A nanobody against Fusobacterium thiamine diphosphokinase

A phenylalanine set in a loop, directly after an aspartate, was the most distinctive residue of this site on thiamine diphosphokinase from Fusobacterium. The site also took in helical residues, many of them polar, and aromatic side chains on strands. All the structures and binding outcomes described here were computed, and none was measured.

The target sequence was: MKRAYLFLNGELRGSQNFYQNLLQEKQGDIFCVDGGSRHLQSLGITPKELWGDLDSTSPILRVEWEKQGCQVFQFPIEKDFTDFELLLQSLEQRSYEEWIVIGGLGGDTDHLLSNLYLCIQYPKIQFLSEEESIFLSPSHYLFQNLQGHKVSFIPFSNSILSLSLKGFQYNLSSYHLQQGETLCHGNTIVKEKAEITFENGLLLVVLKNKKLISK

The starting nanobody sequence was: QLQLVESGGGLVQPGGSLRLSCAASGFTINGSSMAWVRQPHGKGLEYIATIFPYFDIKWYSDSVKGRFTISRDNAKNTLYLQMNSLKPEDTAMYYCAKTRGPIGKGRRILYKGQGTQVTVSS

The predicted pose of the binder on its target:
């Protein structure tokens, strides 16, 4: 499986060990956008590519990364697309099966909302932190071995046609979920296998990766 | 004011070649997602080639891949379509377009020129 990790300037959320273990266990190509360089520097990782404003990356780090084969893509400050959007357009022509965004959650609310709405245009985007995963569900999706995890299902289209949820605390059978309904917020996975199916729509999944309240 | 002016169309025999040009004004094509789209008589628009902002990254539809080449000259602010090995099925009105959105679903035309006719017949 070919993975792209996209490091943005938002909050990393969680421990350094989580991200180091993630990148060791699920290897992929690493892309840096703007100030995402601070996260990669902290992790001791050289990206394959650095995109955007080079003013937020130290000259010493840039030279070190270039010596290690990092390609740098710089463009004007004033432009029609954000640096993240330019990277996403580039990835459409590459053979990555997963696009995992790290540092895209937290920080300014407008940036968070803007990043989430990019899932509508680029459904391969998965936002990942130690605390949660956020992605648009395929029309058939299976959770395995996640009993006790909290999950919310949010319509990102006018409706979700024939939504079925099986293996959750609150199940549904061929329900037509309308945008703005909160019926599917705050669910819990209760079976070893939990399944989402629907005919049409854009369904955002917010999965809590571990119990944040339990001590 | 945004303008796109296509030229270079005409009548050509099957197997022949044409080069279409699109002069852009009111914006810079280097920083834009630019496309050639075509419309055969009585049919809908078909995206055939796209060139991405700032990079020499290109996409072609299966119907033209290997035969057509999109390019741009940033100094002249001009988009090109080199069409080789032309077939009667390539007969259409050809438009230069400024676009936004991913390839496939969600791609939108923000502005499109008046077009140039390409006719491929014996």
């Amino acid at each position: 499986m070919k993975r792209a990790y996209l490091f943005l300037n938002g909050e990393l959320r969680g421990s350094q060990n989580f991200y180091q273990n993630l990148l060791q266990e699920k290897q992929g190509d690493i892309f840096c956008v703007d100030g995402g360089s601070r996260h990669l520097q902290s992790l001791g990782i050289t990206p394959k590519e650095l995109w955007g404003d080079l003013d937020s990356t130290s000259p010493i780090l840039r030279v070190e990364w270039e010596k290690q084969g990092c390609q740098v893509f710089q463009f004007p400050i004033e432009k029609d697309f954000t640096d993240f959007e330019l990277l996403l357009q580039s990835l459409e022509q590459r053979s990555y099966e997963e696009w995992i965004v790290i540092g895209g959650l937290g920080g300014d609310t407008d940036h968070l909302l803007s990043n989430l709405y990019l899932c509508i245009q680029y459904p391969k985007i998965q936002f990942l932190s130690e605390e949660e995963s956020i992605f648009l569900s395929p029309s058939h999706y299976l959770f395995q071995n996640l009993q006790g995890h909290k999950v919310s299902f949010i319509p990102f289209s006018n409706s979700i046609l024939s939504l079925s949820l099986k293996g959750f605390q609150y199940n549904l059978s061929s329900y037509h979920l309308q945008q703005g309904e909160t019926l599917c917020h705050g669910n819990t996975i209760v079976k070893e296998k939990a399944e989402i199916t629907f005919e049409n729509g854009l369904l955002l999944v917010v999965l809590k990766n571990k119990k944040l309240i339990s001590k | 004011q945004l303008q796109l002016v296509e030229s270079g169309g005409g009548l050509v025999q099957p197997g022949g070649s044409l080069r279409l040009s699109c002069a852009a004004s009111g914006f810079t094509i280097n920083g834009s997602s630019m496309a050639w789209v075509r419309q055969p008589h009585g049919k809908g628009l078909e995206y055939i080639a796209t060139i991405f902002p700032y990079f020499d990254i290109k996409w072609y539809s299966d119907s033209v891949k290997g035969r057509f080449t999109i390019s741009r000259d940033n100094a002249k602010n001009t988009l090109y379509l080199q069409m080789n090995s032309l077939k009667p099925e390539d007969t259409a009105m050809y438009y230069c377009a400024k676009t936004r959105g991913p390839i496939g679903k969600g791609r939108r035309i923000l502005y499109k020129g008046q077009g140039t006719q390409v006719t491929v017949s014996s």

Residues are numbered sequentially along each chain, without an antibody numbering scheme. Every substitution was in the binder, and each mutant was made from and compared with the template, meaning the best design up to that point.

N30D+I103L scored level with the starting template, which was kept. Binder position 30 had no stable contact as either asparagine or aspartate. At position 103, leucine retained the isoleucine's backbone hydrogen bond to target E92, a helix residue, and also rested against it. A bond made by the main chain can survive a change of side chain, which may be why this conservative swap was tolerated.

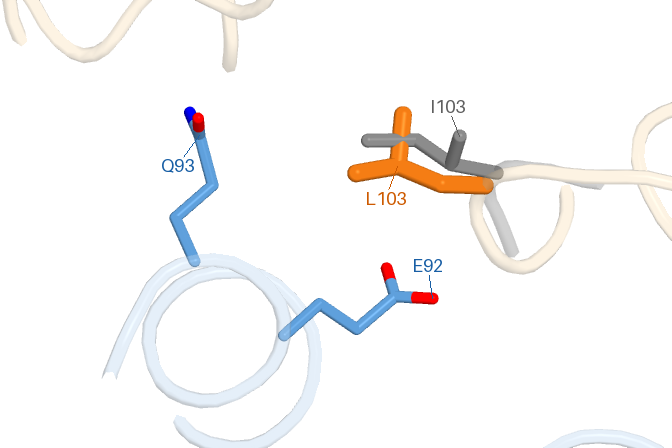
I103L beside target E92 and Q93, with the old side chain in gray, the new one in orange and target residues in blue. Dashes in these pictures mark polar contacts in a single prediction; the text goes by what most predictions agree on, which may be fewer bonds.

I103R scored below the template. Where isoleucine had made its backbone bond to target E92, the arginine mutant could not be placed with confidence. A positive charge near a glutamate looks attractive on paper, but the result suggested that this spot suited a medium aliphatic side chain better than a long, charged one.

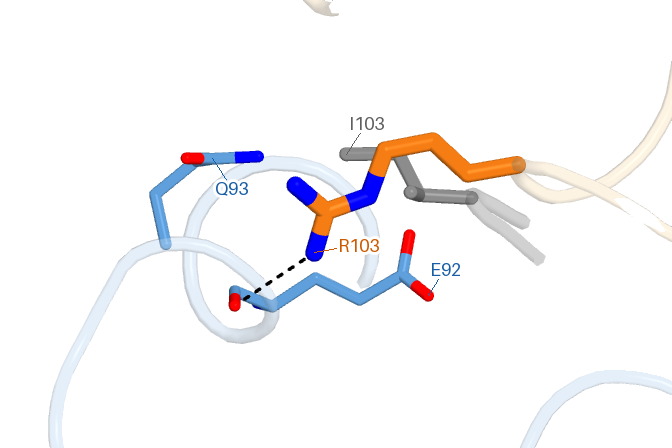
I103R with target E92 and Q93.

With K98R+P102N the score was about the same, and neither substitution was adopted. Arginine at 98 preserved the lysine's salt bridge to target D80. Proline at 102 had lain against target Q121 and Y122, whereas asparagine hydrogen-bonded to E92 and made a backbone bond to Q121. Elsewhere, binder S32, S33 and F52 gained contacts with target D80, F81 and L86 respectively, while binder I103 lost its backbone bond to E92. The gains and losses apparently cancelled.

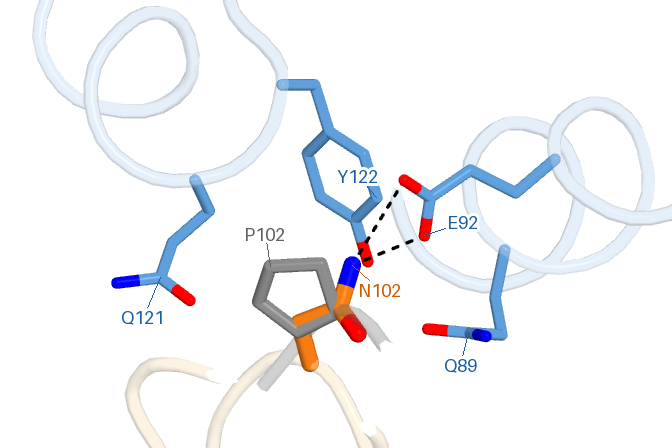
P102N among target Q89, E92, Q121 and Y122.

R100L scored far below the template. This arginine, in the binder's CDR3 loop, had hydrogen-bonded to the backbone of target D80, leaned on the loop phenylalanine F81 and formed a salt bridge with E85 in a helix. The leucine mutant had no reliable pose. Leucine offers nonpolar surface but neither a charge nor a side-chain hydrogen-bond donor, so the missing polar interactions were the likely cause.

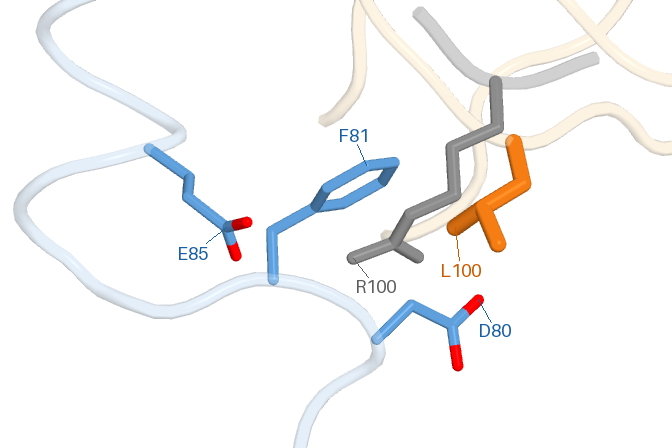
R100L with target D80, F81 and E85.

G31E+P53A fell far below the template. Binder G31 had only grazed target D80 and F81, while P53 had sat against F81 and L86, and the mutant's position on the target was uncertain. Glutamate might have been repelled by D80, and alanine offered less nonpolar surface than proline, but this pair could not separate those effects.

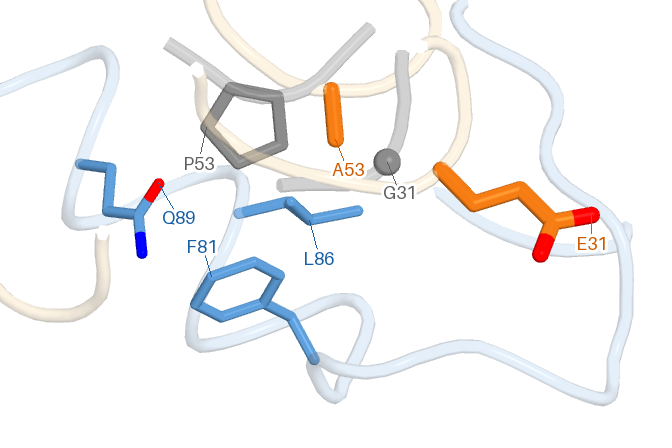
G31E+P53A with target F81, L86 and Q89.

For F52D+I103G, the score was far below the template's. Binder F52 had covered target Q89 and Q93, and I103 had made the backbone bond to E92; no dependable pose remained after the change. Aspartate replaced a broad ring with a small charged group, and glycine removed a side chain while probably loosening the loop. Either could have been responsible.

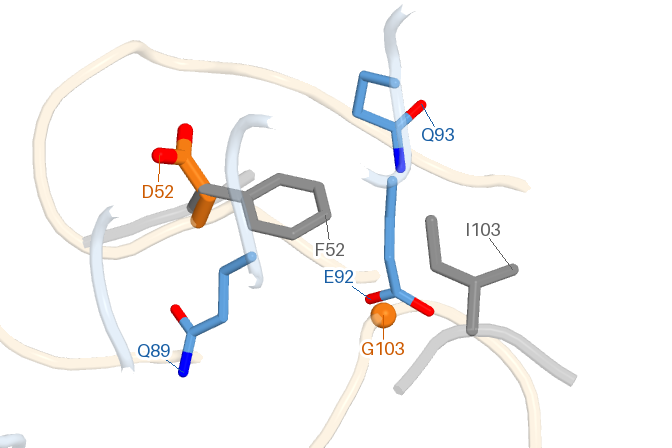
F52D+I103G near target Q89, E92 and Q93.

F55M scored above the template and was carried forward. The phenylalanine had pressed against an aromatic cluster of target W51, F73 and F75, yet methionine held no consistent contact in this model. Elsewhere, binder I103 gained packing against target E92. A flexible side chain may have let the binder settle more comfortably, but the contacts did not clearly explain the gain.

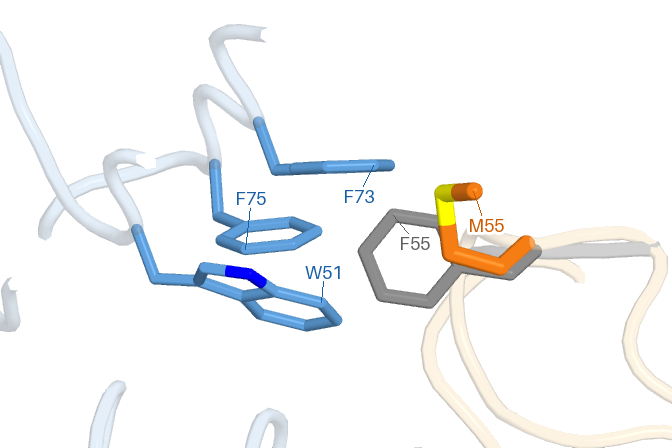
F55M beside target W51, F73 and F75.

P53S+I103F scored far below the new template. Proline had fitted against target F81, L86 and Q89, and isoleucine had both touched E92 and bonded to it through the backbone. The mutant could not be positioned reliably. Serine put a hydroxyl beside a largely nonpolar patch, and phenylalanine added bulk at 103, so both were plausible liabilities.

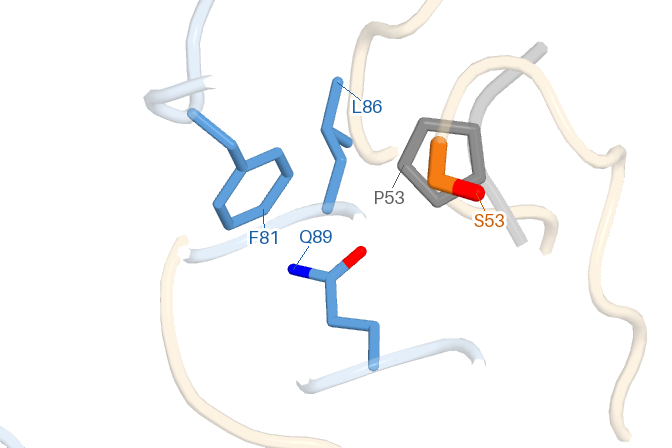
P53S with target F81, L86 and Q89.

I57Y+W59Y came in below the template. Tyrosine at 57 kept the isoleucine's packing against target S90 and Q93 and added hydrogen bonds to S90 and R94. At 59, tryptophan had rested on Q93, which tyrosine only brushed. Hydrogen bonds at a surface must compete with water and often gain little, so the lost packing may have outweighed them, though neither substitution was tested alone.

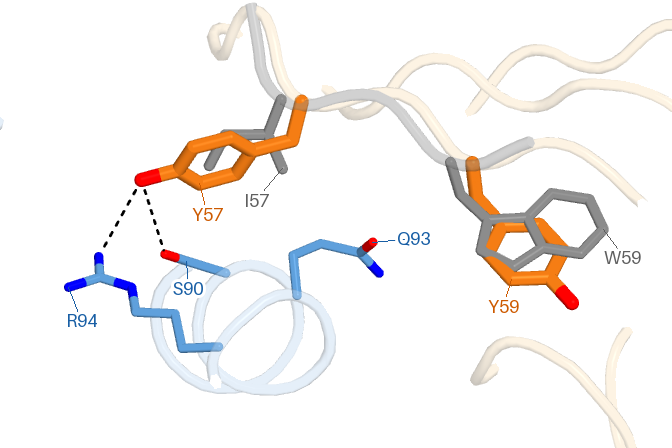
I57Y+W59Y alongside target S90, Q93 and R94.

R100M gave a score far below the template's. The arginine's contacts with target D80, F81 and E85 gave way to an uncertain pose. Methionine is longer and more flexible than leucine but equally uncharged, which strengthened the inference that this position depended on arginine's guanidinium group.

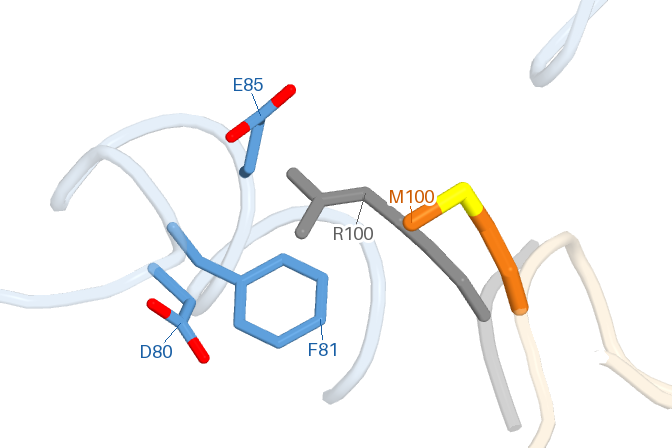
R100M with target D80, F81 and E85.

S33Q+K105R scored above the template, and both substitutions joined F55M in it. Position 33 stayed at the margin, trading a faint contact with target F81 for one with Q89. Lysine at 105 had found no lasting partner, but arginine hydrogen-bonded to the backbone of target I120 and lay against Q121 and P123. Binder G104 also gained a backbone bond to target E92. Arginine's flat end group can both donate hydrogen bonds and pack, which offered a plausible explanation, although the gain could be assigned only to the pair.

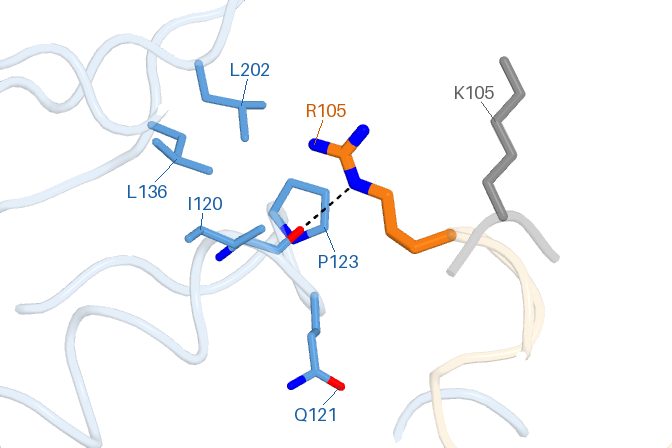
K105R among target I120, Q121, P123, L136 and L202.

F52Q+P53H landed far below this template. The original neighbors in the binder's CDR2 loop had together covered target F81, L86, Q89 and Q93, and the mutant yielded no trustworthy arrangement. Both replacements were more polar, and histidine may also have been too large for the space that proline occupied.

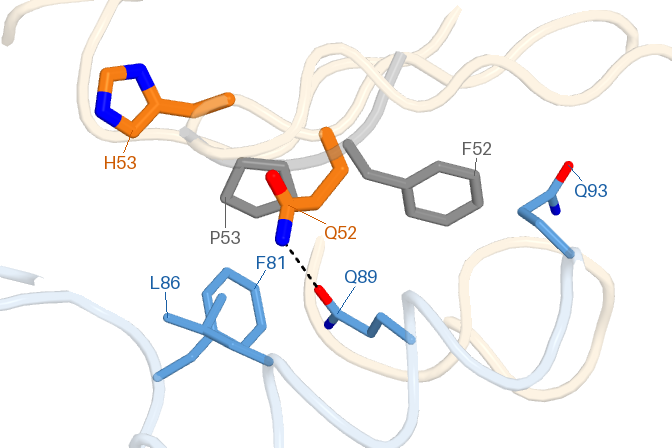
F52Q+P53H with target F81, L86, Q89 and Q93.

Y54D+I103A scored far below the template. Binder Y54 had spread across target F75, P76, K79 and L86, while I103 had engaged E92. The mutant's pose was too uncertain for new contacts to be read. Aspartate could in principle pair with K79 but could hardly replace a ring on that mostly nonpolar surface, and the shorter side chain at 103 may have added to the loss.

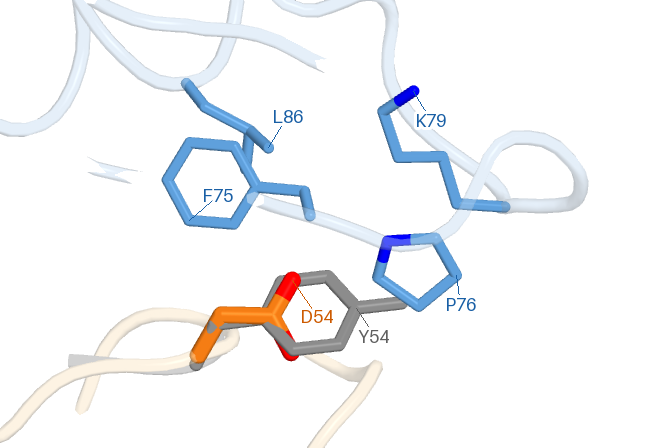
Y54D, laid onto the template's pose, with target F75, P76, K79 and L86.

F52I+I103L scored on a par with the template and was not retained. At 52, isoleucine touched target Q89 and S90 where phenylalanine had touched Q89 and Q93. Leucine at 103 kept the interactions with E92 and also reached Q93. Binder Q33 gained a hydrogen bond to target Q89, while binder G104 lost its bond to E92 and R105 its packing against Q121. These nonpolar replacements seemed to redistribute contacts without a net benefit.

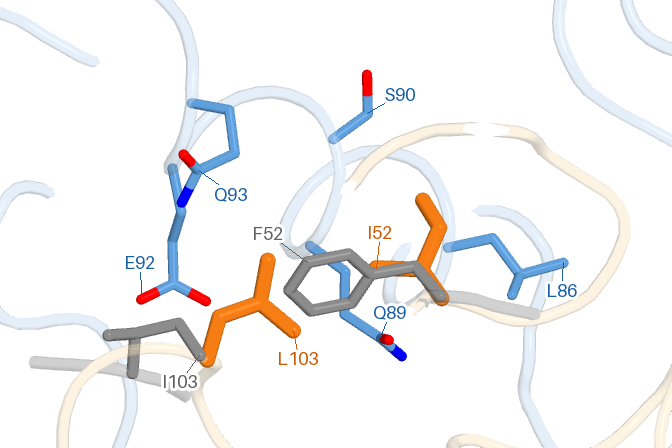
F52I+I103L with target L86, Q89, S90, E92 and Q93.

P53A on its own scored below the template. Proline had contacted target F81, L86 and Q89, whereas alanine reached only F81. The proline ring probably supplied a close fit and may also have steadied the loop. The drop was smaller than with G31E+P53A, hinting that G31E had carried a cost too, although the templates differed.

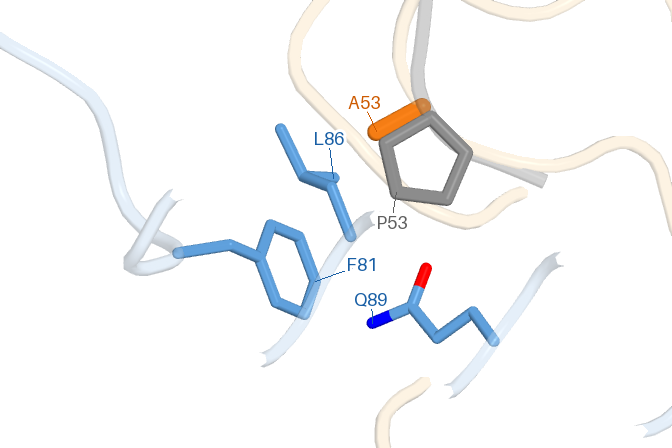
P53A beside target F81, L86 and Q89.

F52L left the score essentially unchanged, and the template stood. Leucine kept the phenylalanine's contact with target Q89 but not with Q93, and binder I103 stopped packing against target E92. Together with the isoleucine mutant, this suggested that a sizeable nonpolar side chain was enough at 52, whether aromatic or not.

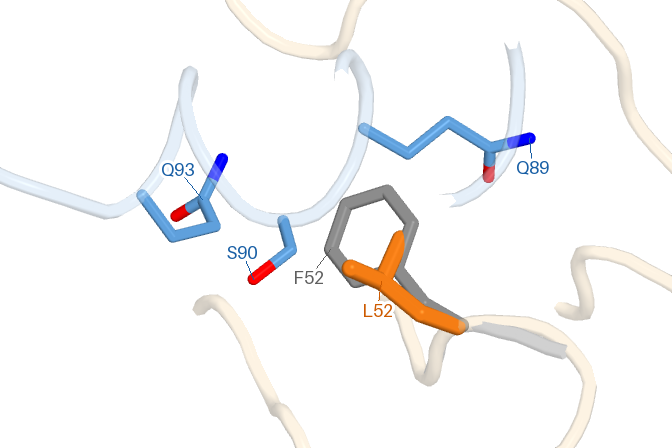
F52L with target Q89, S90 and Q93.

K98H scored below the template. The lysine, which had formed a salt bridge with target D80 in the starting design, was only just in contact with it in this template, and histidine made no stable contact. So small a change in contacts explained little. Because arginine had been tolerated here and histidine is mostly neutral, a loss of longer-range attraction to D80 was a reasonable guess.

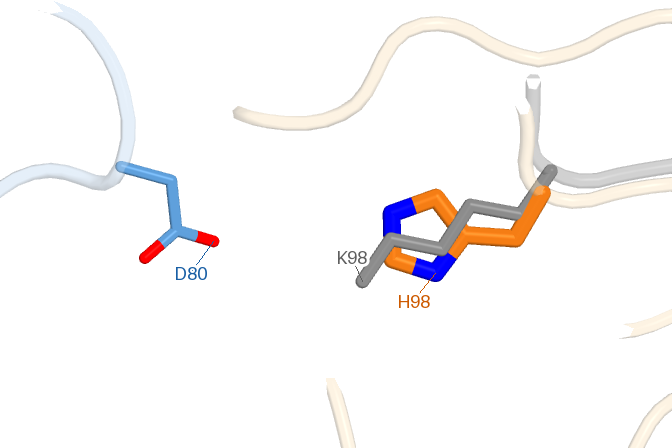
K98H near target D80.

W59Y+R100M scored far below the template. Position 59 skimmed target Q93 both before and after. Methionine at 100 still rested on target F81 but lacked the arginine's hydrogen bond to the D80 backbone and its salt bridge with E85, and binder R105 lost its packing against target Q121. Since R100M alone had caused a large drop, it probably accounted for much of this one, implying that contact with F81 was not sufficient.

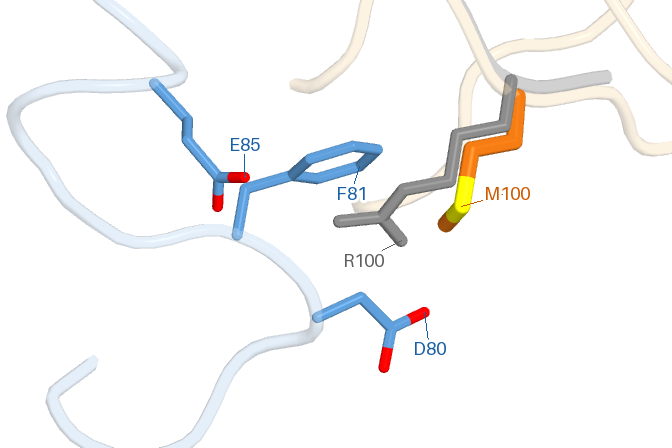
R100M in the double mutant, with target D80, F81 and E85.

The best design overall was S33Q+F55M+K105R, which scored far above the start and had a moderately confident predicted interface. In its model, binder M55 did rest against target W51.

Its sequence was: QLQLVESGGGLVQPGGSLRLSCAASGFTINGSQMAWVRQPHGKGLEYIATIFPYMDIKWYSDSVKGRFTISRDNAKNTLYLQMNSLKPEDTAMYYCAKTRGPIGRGRRILYKGQGTQVTVSS

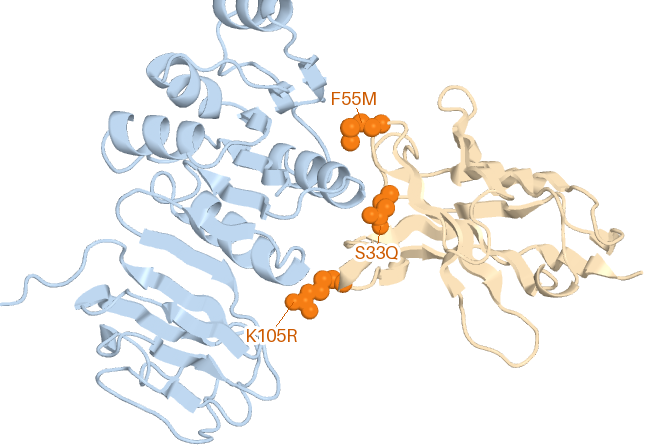
The whole final complex, with the target in pale blue, the binder in pale orange and the S33Q+F55M+K105R side chains as orange spheres.

The predictions most clearly favored arginine at binder position 100, where it joined the target's D80 backbone, F81 and E85. They also favored proline at 53 against target F81, L86 and Q89, and a sizeable nonpolar residue at 52 against Q89. Position 103 suited isoleucine or leucine, with its backbone bonded to target E92, and position 98 suited a positive charge near D80. Flexible methionine was preferred to phenylalanine at 55, beside target W51. On the less direct evidence of paired substitutions, the models favored tyrosine at 54 on the target's F75 and L86 patch, isoleucine at 57 against S90 and Q93, and arginine at 105 reaching the I120 backbone, accompanied by glutamine at 33.

The predictions disfavored nonpolar replacements at binder position 100, loss of the proline at 53, arginine at 103 and histidine at 98. Mutants with aspartate or glutamine at 52, aspartate at 54, or a tiny or aromatic residue at 103 also scored poorly, though always alongside another substitution. Added hydrogen bonds did not by themselves guarantee better predicted binding, and the best-scoring designs kept both the charged anchor in CDR3 and the close packing of positions 52 to 54.